# Side-chain substitutions in a nanobody against DsrE

The target is the bacterial sulfur reduction protein DsrE.

Target sequence: MKIGIIRNPNEPETVWNAFRFGVTSLLMEHEVKVFLLGKGVESESIQDKKFNVQEQIGLFVEHKGQIFAC

Starting nanobody, numbered sequentially along the chain: QVQLVESGGGSVQAGGSLRLSCAASGYVSSLKTFGWFRQAPGKEREGVAALTPDYDATYYADSVKGRFTVSLDNAKNTVYLQMNSLKPEDTALYYCAASTRVLNPRRLDREADYWGQGTQVTVSA

Here is the predicted structure of the unmutated complex.
Amino acid sequence: MKIGIIRNPNEPETVWNAFRFGVTSLLMEHEVKVFLLGKGVESESIQDKKFNVQEQIGLFVEHKGQIFAC
Amino acid sequence: QVQLVESGGGSVQAGGSLRLSCAASGYVSSLKTFGWFRQAPGKEREGVAALTPDYDATYYADSVKGRFTVSLDNAKNTVYLQMNSLKPEDTALYYCAASTRVLNPRRLDREADYWGQGTQVTVSA
């Protein structure tokens, strides 16, 4: 079991890295839960040319990652 | 389309080493997951080693852990299998495979889009 918490970052690189580590863990057959807190709940709407957050979230969900917004 | 061509197979005594190569050509930028499989006569094809390089995710069969290493040379579009401390039970036809999807590398056997023709490895006692 691995747990990620995204609390205050709505910065594209920070969110991108968090979900990328989540995807890596899922590809190695770990369970991953990500909790979005505060401004972190805006992570799913990030648009950035350099850091494709939407792609990482898509892969995360495709590989059965769980996202919770509080 | 993509073509995969294996090379580097041959005969070696137990305890020896071989390095297999799998050269990819065509639309190689589409490939996301790579791996090696083997099939001995009368047996089912089995996964040996695989990687999803963008995420540094790897898989090794328990029977080859610590002896075999899978790697990718992006500049040459070539996947390698370094096989050390070879045993007679490693004797098989070895296949390269690849997928256009980002996969758990353990699942490449079910999701591969491309397969090579195979290269024979024979390990004598």

All structures and binding effects described here are predicted by computation rather than measured by experiment.

## 1. Position 105

Changing proline 105 to alanine in the nanobody's CDR3 leaves predicted affinity about the same. The proline grazes target Leu27, and the alanine grazes target Glu29. Nearby contacts shift, including a new salt bridge from binder Arg107 to target Glu62 and a lost hydrogen bond from binder Asn104 to Glu29, with no net benefit. The starting design remains the running best.

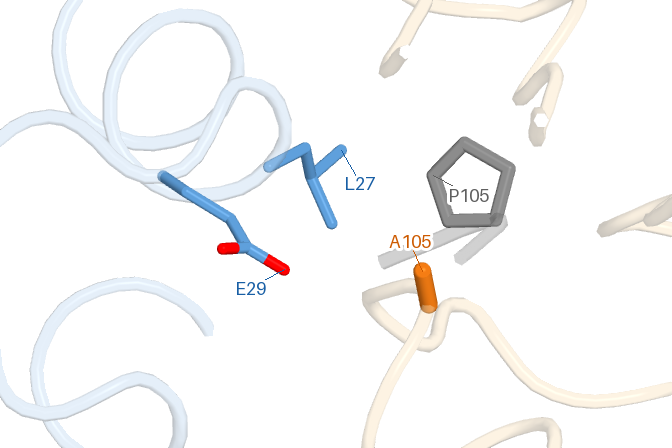
Proline 105 to alanine near Leu27 and Glu29, with the old side chain gray, the new one orange and target residues blue. The close-ups each come from a single predicted structure, whose polar contacts are dashed; the discussion ignores those that don't recur across predictions.

## 2. Positions 57 and 106

Together, alanine 57 to lysine in CDR2 and arginine 106 to lysine in CDR3 are predicted to impair binding severely. Ala57 rests against target Leu27 and Met28, while Arg106 forms a salt bridge with target Glu29. A long, charged lysine may suit that hydrophobic patch poorly, or lysine may fail to reproduce arginine's pairing geometry. No reliable complex emerges to distinguish these possibilities, and both substitutions are dropped.

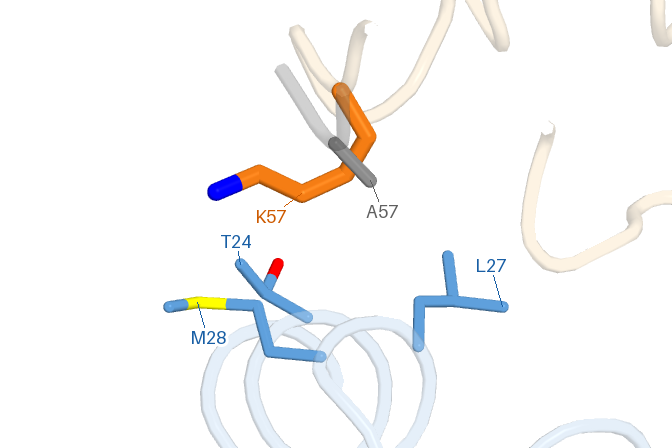
Alanine 57 to lysine, with target Thr24, Leu27 and Met28.

## 3. Positions 101 and 106

With arginine 101 to isoleucine and arginine 106 to phenylalanine, predicted affinity falls sharply. These CDR3 arginines pair with target Glu62 and Glu29, respectively, and neither hydrocarbon replacement can complement a carboxylate. The lost charges are a plausible cause, although the variant's placement is too uncertain to read contacts from. The starting design stands.

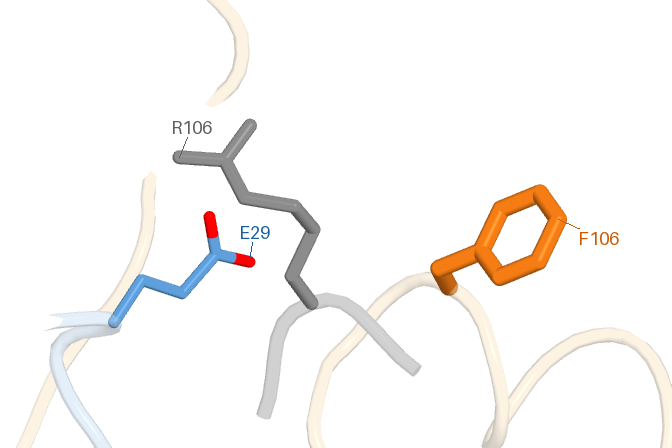
Arginine 106 to phenylalanine near target Glu29, with the variant superimposed on the earlier design's pose.

## 4. Position 52

Threonine 52 to valine, in CDR2, makes no appreciable difference in silico. The two side chains are similar in shape, and both lie against target Leu27. Threonine's hydroxyl therefore appears dispensable, but exchanging it for a methyl group offers no advantage, so valine is not adopted.

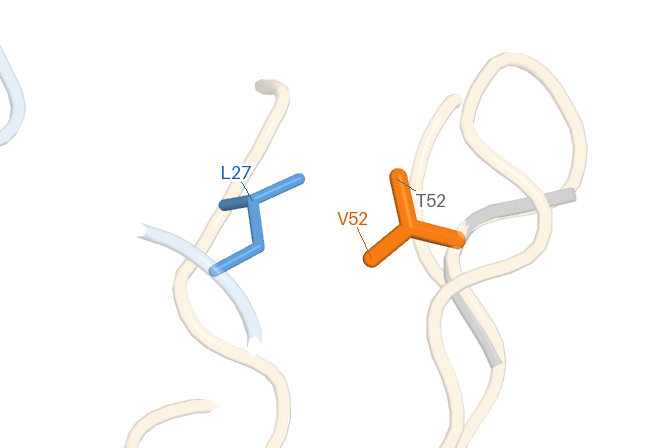
Threonine 52 to valine beside target Leu27.

## 5. Position 104

Asparagine 104 to leucine is predicted to diminish binding. This CDR3 asparagine touches target Leu27 and hydrogen-bonds to target Glu29. Leucine keeps the first contact and reaches target His63, but cannot make the hydrogen bond, and binder Val102 loses touch with target Leu59. Design 1 tolerates both losses, so they do not fully explain the result. A polar residue may simply suit this spot better, and asparagine stays.

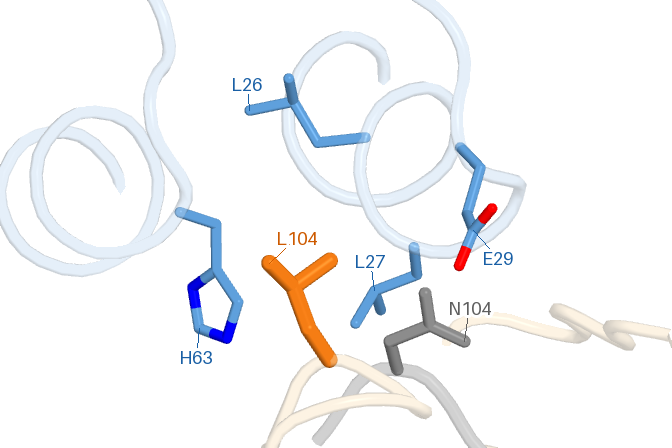
Asparagine 104 to leucine among target Leu26, Leu27, Glu29 and His63.

## 6. Position 101

Predicted affinity is far lower with arginine 101 to leucine alone, and no dependable binding mode is found. Leucine cannot replace the salt bridge to target Glu62. This result isolates one of the positions changed in design 3 and suggests that a hydrophobic residue is a poor match for this acidic neighborhood. Arg101 is retained.

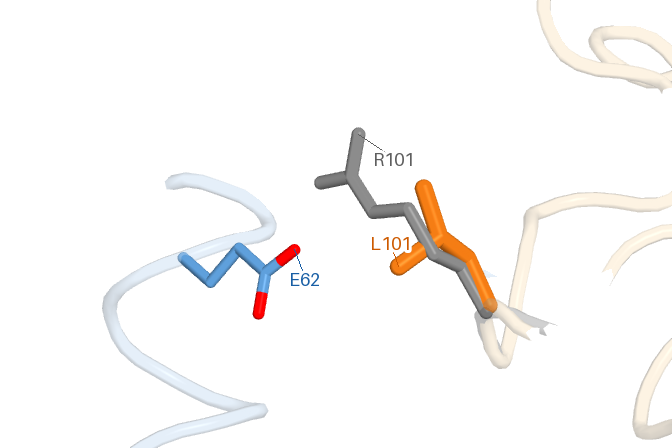
Arginine 101 to leucine near target Glu62, with the variant overlaid on the earlier design's pose.

## 7. Positions 55 and 106

The design combining tyrosine 55 to tryptophan with arginine 106 to isoleucine underperforms badly in silico. Tyr55, in CDR2, lies across target Arg20, Val23, Thr24 and Leu27 and hydrogen-bonds to target Gln56. Tryptophan is bulkier and lacks the hydroxyl, while isoleucine cannot form a salt bridge with target Glu29. Either change could explain why no convincing complex forms, and neither is kept.

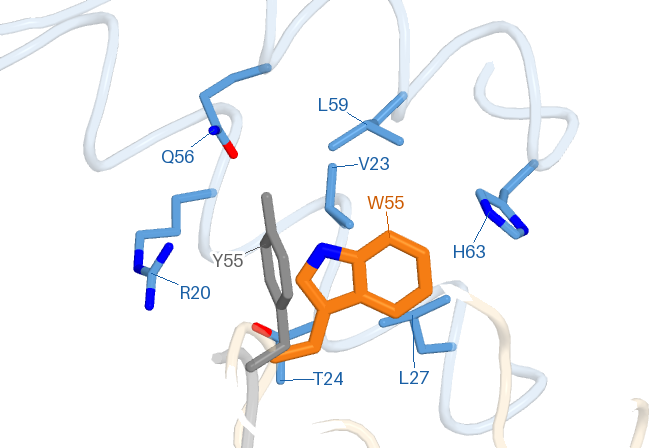
Tyrosine 55 to tryptophan, superimposed on the earlier design's pose, with target Arg20, Val23, Thr24, Leu27, Gln56, Leu59 and His63.

## 8. Position 52

Threonine 52 to tryptophan is predicted to improve binding. The contact partner is still target Leu27, but the broad indole ring may cover it more fully than threonine or valine can. Binder Tyr55 and Ala57 lose their contacts with that leucine, and Arg106 settles against target Glu29. Binder Arg107 also takes over the salt bridge to target Glu62 from Arg101, so that particular pairing is not indispensable. This design becomes the running best.

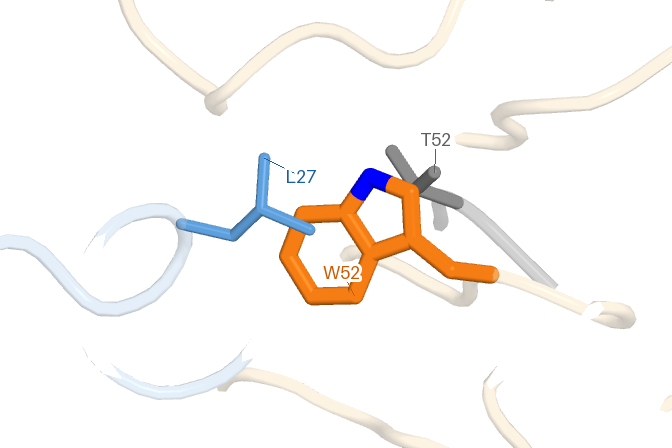
Threonine 52 to tryptophan against target Leu27.

## 9. Positions 52 and 107

Predicted affinity falls steeply when tryptophan 52 to leucine accompanies arginine 107 to valine. The first substitution shrinks the side chain covering target Leu27, and the second removes the CDR3 charge paired with target Glu62. The variant cannot be positioned reliably, and the two effects cannot be separated. Design 8 remains the running best.

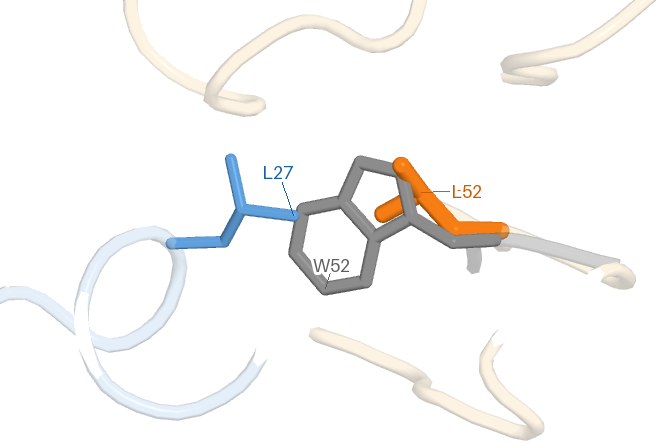
Tryptophan 52 to leucine beside target Leu27.

## 10. Positions 55 and 106

Tyrosine 55 to histidine, paired with arginine 106 to glutamine, gives lower predicted affinity. Histidine still hydrogen-bonds to target Gln56, but of tyrosine's packing against target Arg20, Val23, Thr24 and Gln56, only the Val23 contact survives. Glutamine reduces the salt bridge with target Glu29 to a hydrogen bond. New salt bridges from binder Asp56 to target Arg20 and binder Arg101 to target Glu62 apparently do not compensate, and both substitutions are discarded.

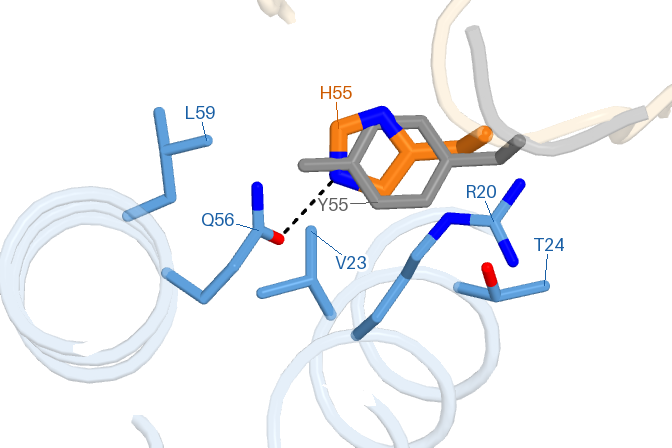
Tyrosine 55 to histidine, with target Arg20, Val23, Thr24, Gln56 and Leu59.

## 11. Positions 32 and 54

Lysine 32 to arginine in CDR1 and aspartate 54 to glutamate in CDR2 are together predicted to boost binding. The lysine has no persistent target contact, whereas arginine forms a salt bridge with target Glu55. Glu54 preserves the backbone hydrogen bond to target Arg20, and binder Tyr55 regains contact with target Leu27. The new charge pair is an attractive explanation, but neither substitution is tested alone. Both enter the running best.

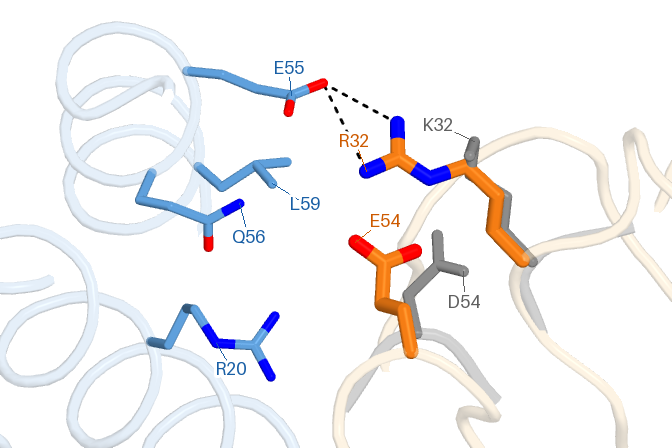
Aspartate 54 to glutamate and lysine 32 to arginine, with target Arg20, Glu55, Gln56 and Leu59.

## 12. Position 107

Arginine 107 to aspartate is predicted to impair binding greatly. The salt bridge to target Glu62 disappears, and the nanobody adopts a different pose in which Asp107 pairs with target Arg20. Repulsion from Glu62 probably disfavors the original arrangement, and a new salt bridge elsewhere does not make up for it. Design 11 remains the running best.

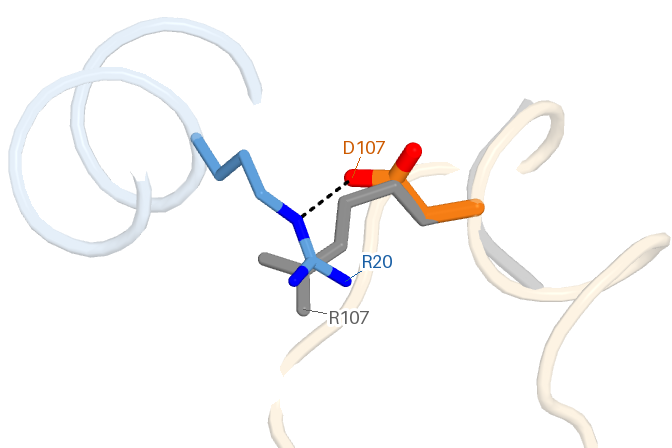
Arginine 107 to aspartate near target Arg20, with the old binder superimposed on the new pose.

## 13. Positions 100 and 105

With threonine 100 to lysine and proline 105 to leucine, both in CDR3, predicted affinity rises. Neither new side chain touches the target consistently, and proline's faint contact with target Leu27 is gone. The one added contact joins binder Tyr59 to target Met28. A change in loop conformation is possible, but the contacts do not establish a cause. This design becomes the running best.

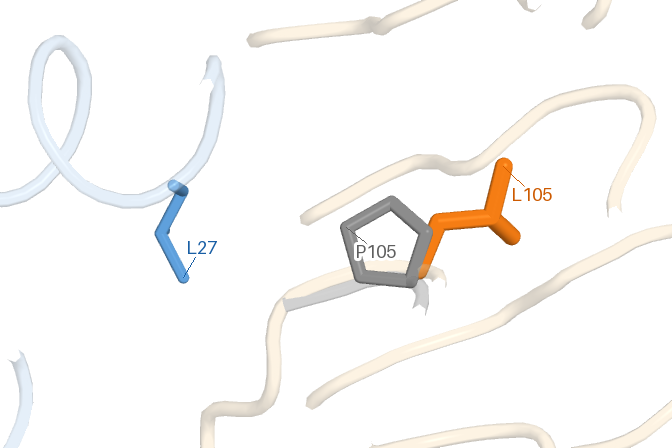
Proline 105 to leucine near target Leu27.

## 14. Positions 59 and 103

A design with tyrosine 59 to threonine in CDR2 and leucine 103 to arginine in CDR3 underperforms in silico. Threonine only brushes target Met28, against which the tyrosine packs. Arg103 exchanges leucine's marginal contacts with target Leu27 and His63 for a salt bridge to target Glu62. That glutamate already has a partner, so another may add too little to offset the lost packing. Neither substitution carries forward.

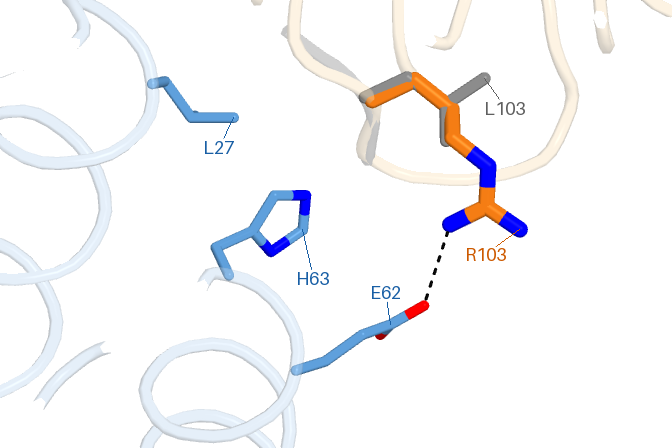
Leucine 103 to arginine, with target Leu27, Glu62 and His63.

## 15. Positions 57 and 59

Predicted affinity is lower after alanine 57 to proline and tyrosine 59 to histidine. Proline sits more snugly than alanine against target Thr24 and Met28, and histidine maintains contact with Met28. However, binder Tyr55 loses its packing against target Leu27 and Gln56. The pair may adjust CDR2 at the expense of that well-seated tyrosine. The running best is unchanged.

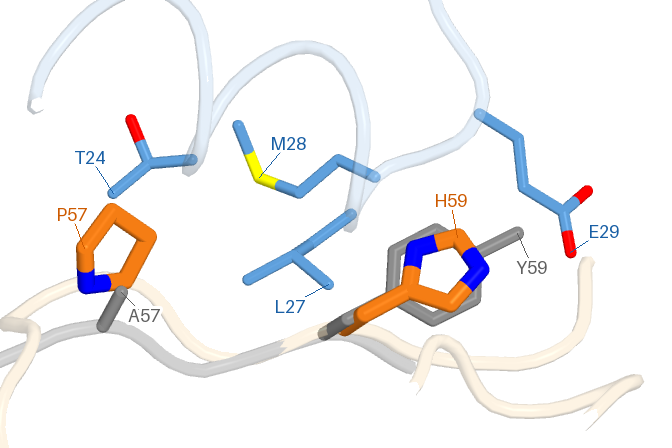
Tyrosine 59 to histidine and alanine 57 to proline, with target Thr24, Leu27, Met28 and Glu29.

## 16. Position 54

Glutamate 54 to arginine is predicted to diminish binding, even though it removes a negative charge close to target Glu55. The backbone hydrogen bond to target Arg20 persists, but binder Tyr55 loses contact with target Leu27. A positive side chain may be unwelcome near Arg20 and the binder's own Arg32. Glutamate is retained.

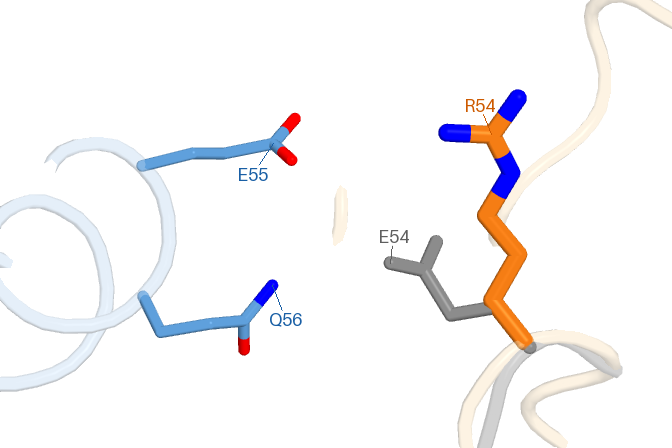
Glutamate 54 to arginine near target Glu55 and Gln56.

## What the predictions favor for DsrE

Design 13 is the best overall, with far higher predicted affinity than the starting nanobody and a confidently modelled interface. It carries Arg32, Trp52, Glu54, Lys100 and Leu105.

Its sequence: QVQLVESGGGSVQAGGSLRLSCAASGYVSSLRTFGWFRQAPGKEREGVAALWPEYDATYYADSVKGRFTVSLDNAKNTVYLQMNSLKPEDTALYYCAASKRVLNLRRLDREADYWGQGTQVTVSA

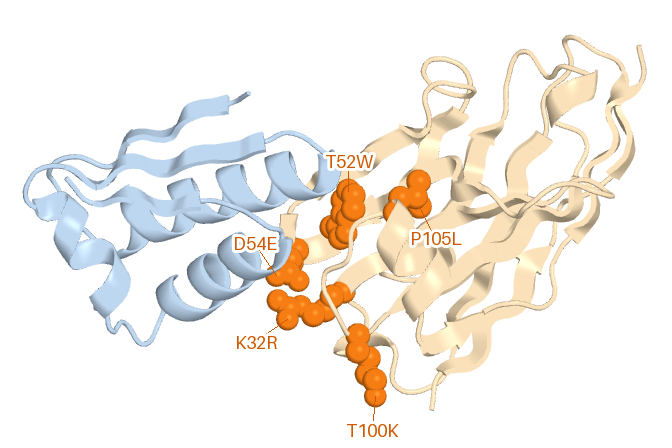
The whole final complex, with the target pale blue, the binder pale orange and side chains that differ from the start as orange spheres.

The predictions favor covering a largely hydrophobic, helical patch around target Leu27. Binder Trp52, Tyr55, Val102 and Asn104 all meet this leucine, with tryptophan preferred to threonine or valine at 52 and asparagine to leucine at 104. Binder Tyr55 also spans target Arg20, Val23 and Thr24 and hydrogen-bonds to Gln56, while binder Tyr59 covers target Met28. Binder Val102 packs against target Leu59, and backbone hydrogen bonds link Val102 to target His63 and binder Glu54 to target Arg20.

Around this patch, the predictions favor arginines facing the target's glutamates: Arg32 with Glu55, Arg106 with Glu29 on a loop, and Arg101 and Arg107 with Glu62.

The clearest things to avoid are leucine at 101 or 104, aspartate at 107 and arginine at 54, each predicted to impair binding on its own. Every design replacing Tyr55, Ala57, Tyr59 or Arg106 also underperforms in silico, although these substitutions occur only in pairs. An added salt bridge is not enough by itself, and the favored designs combine complementary charges with continued coverage of the hydrophobic patch.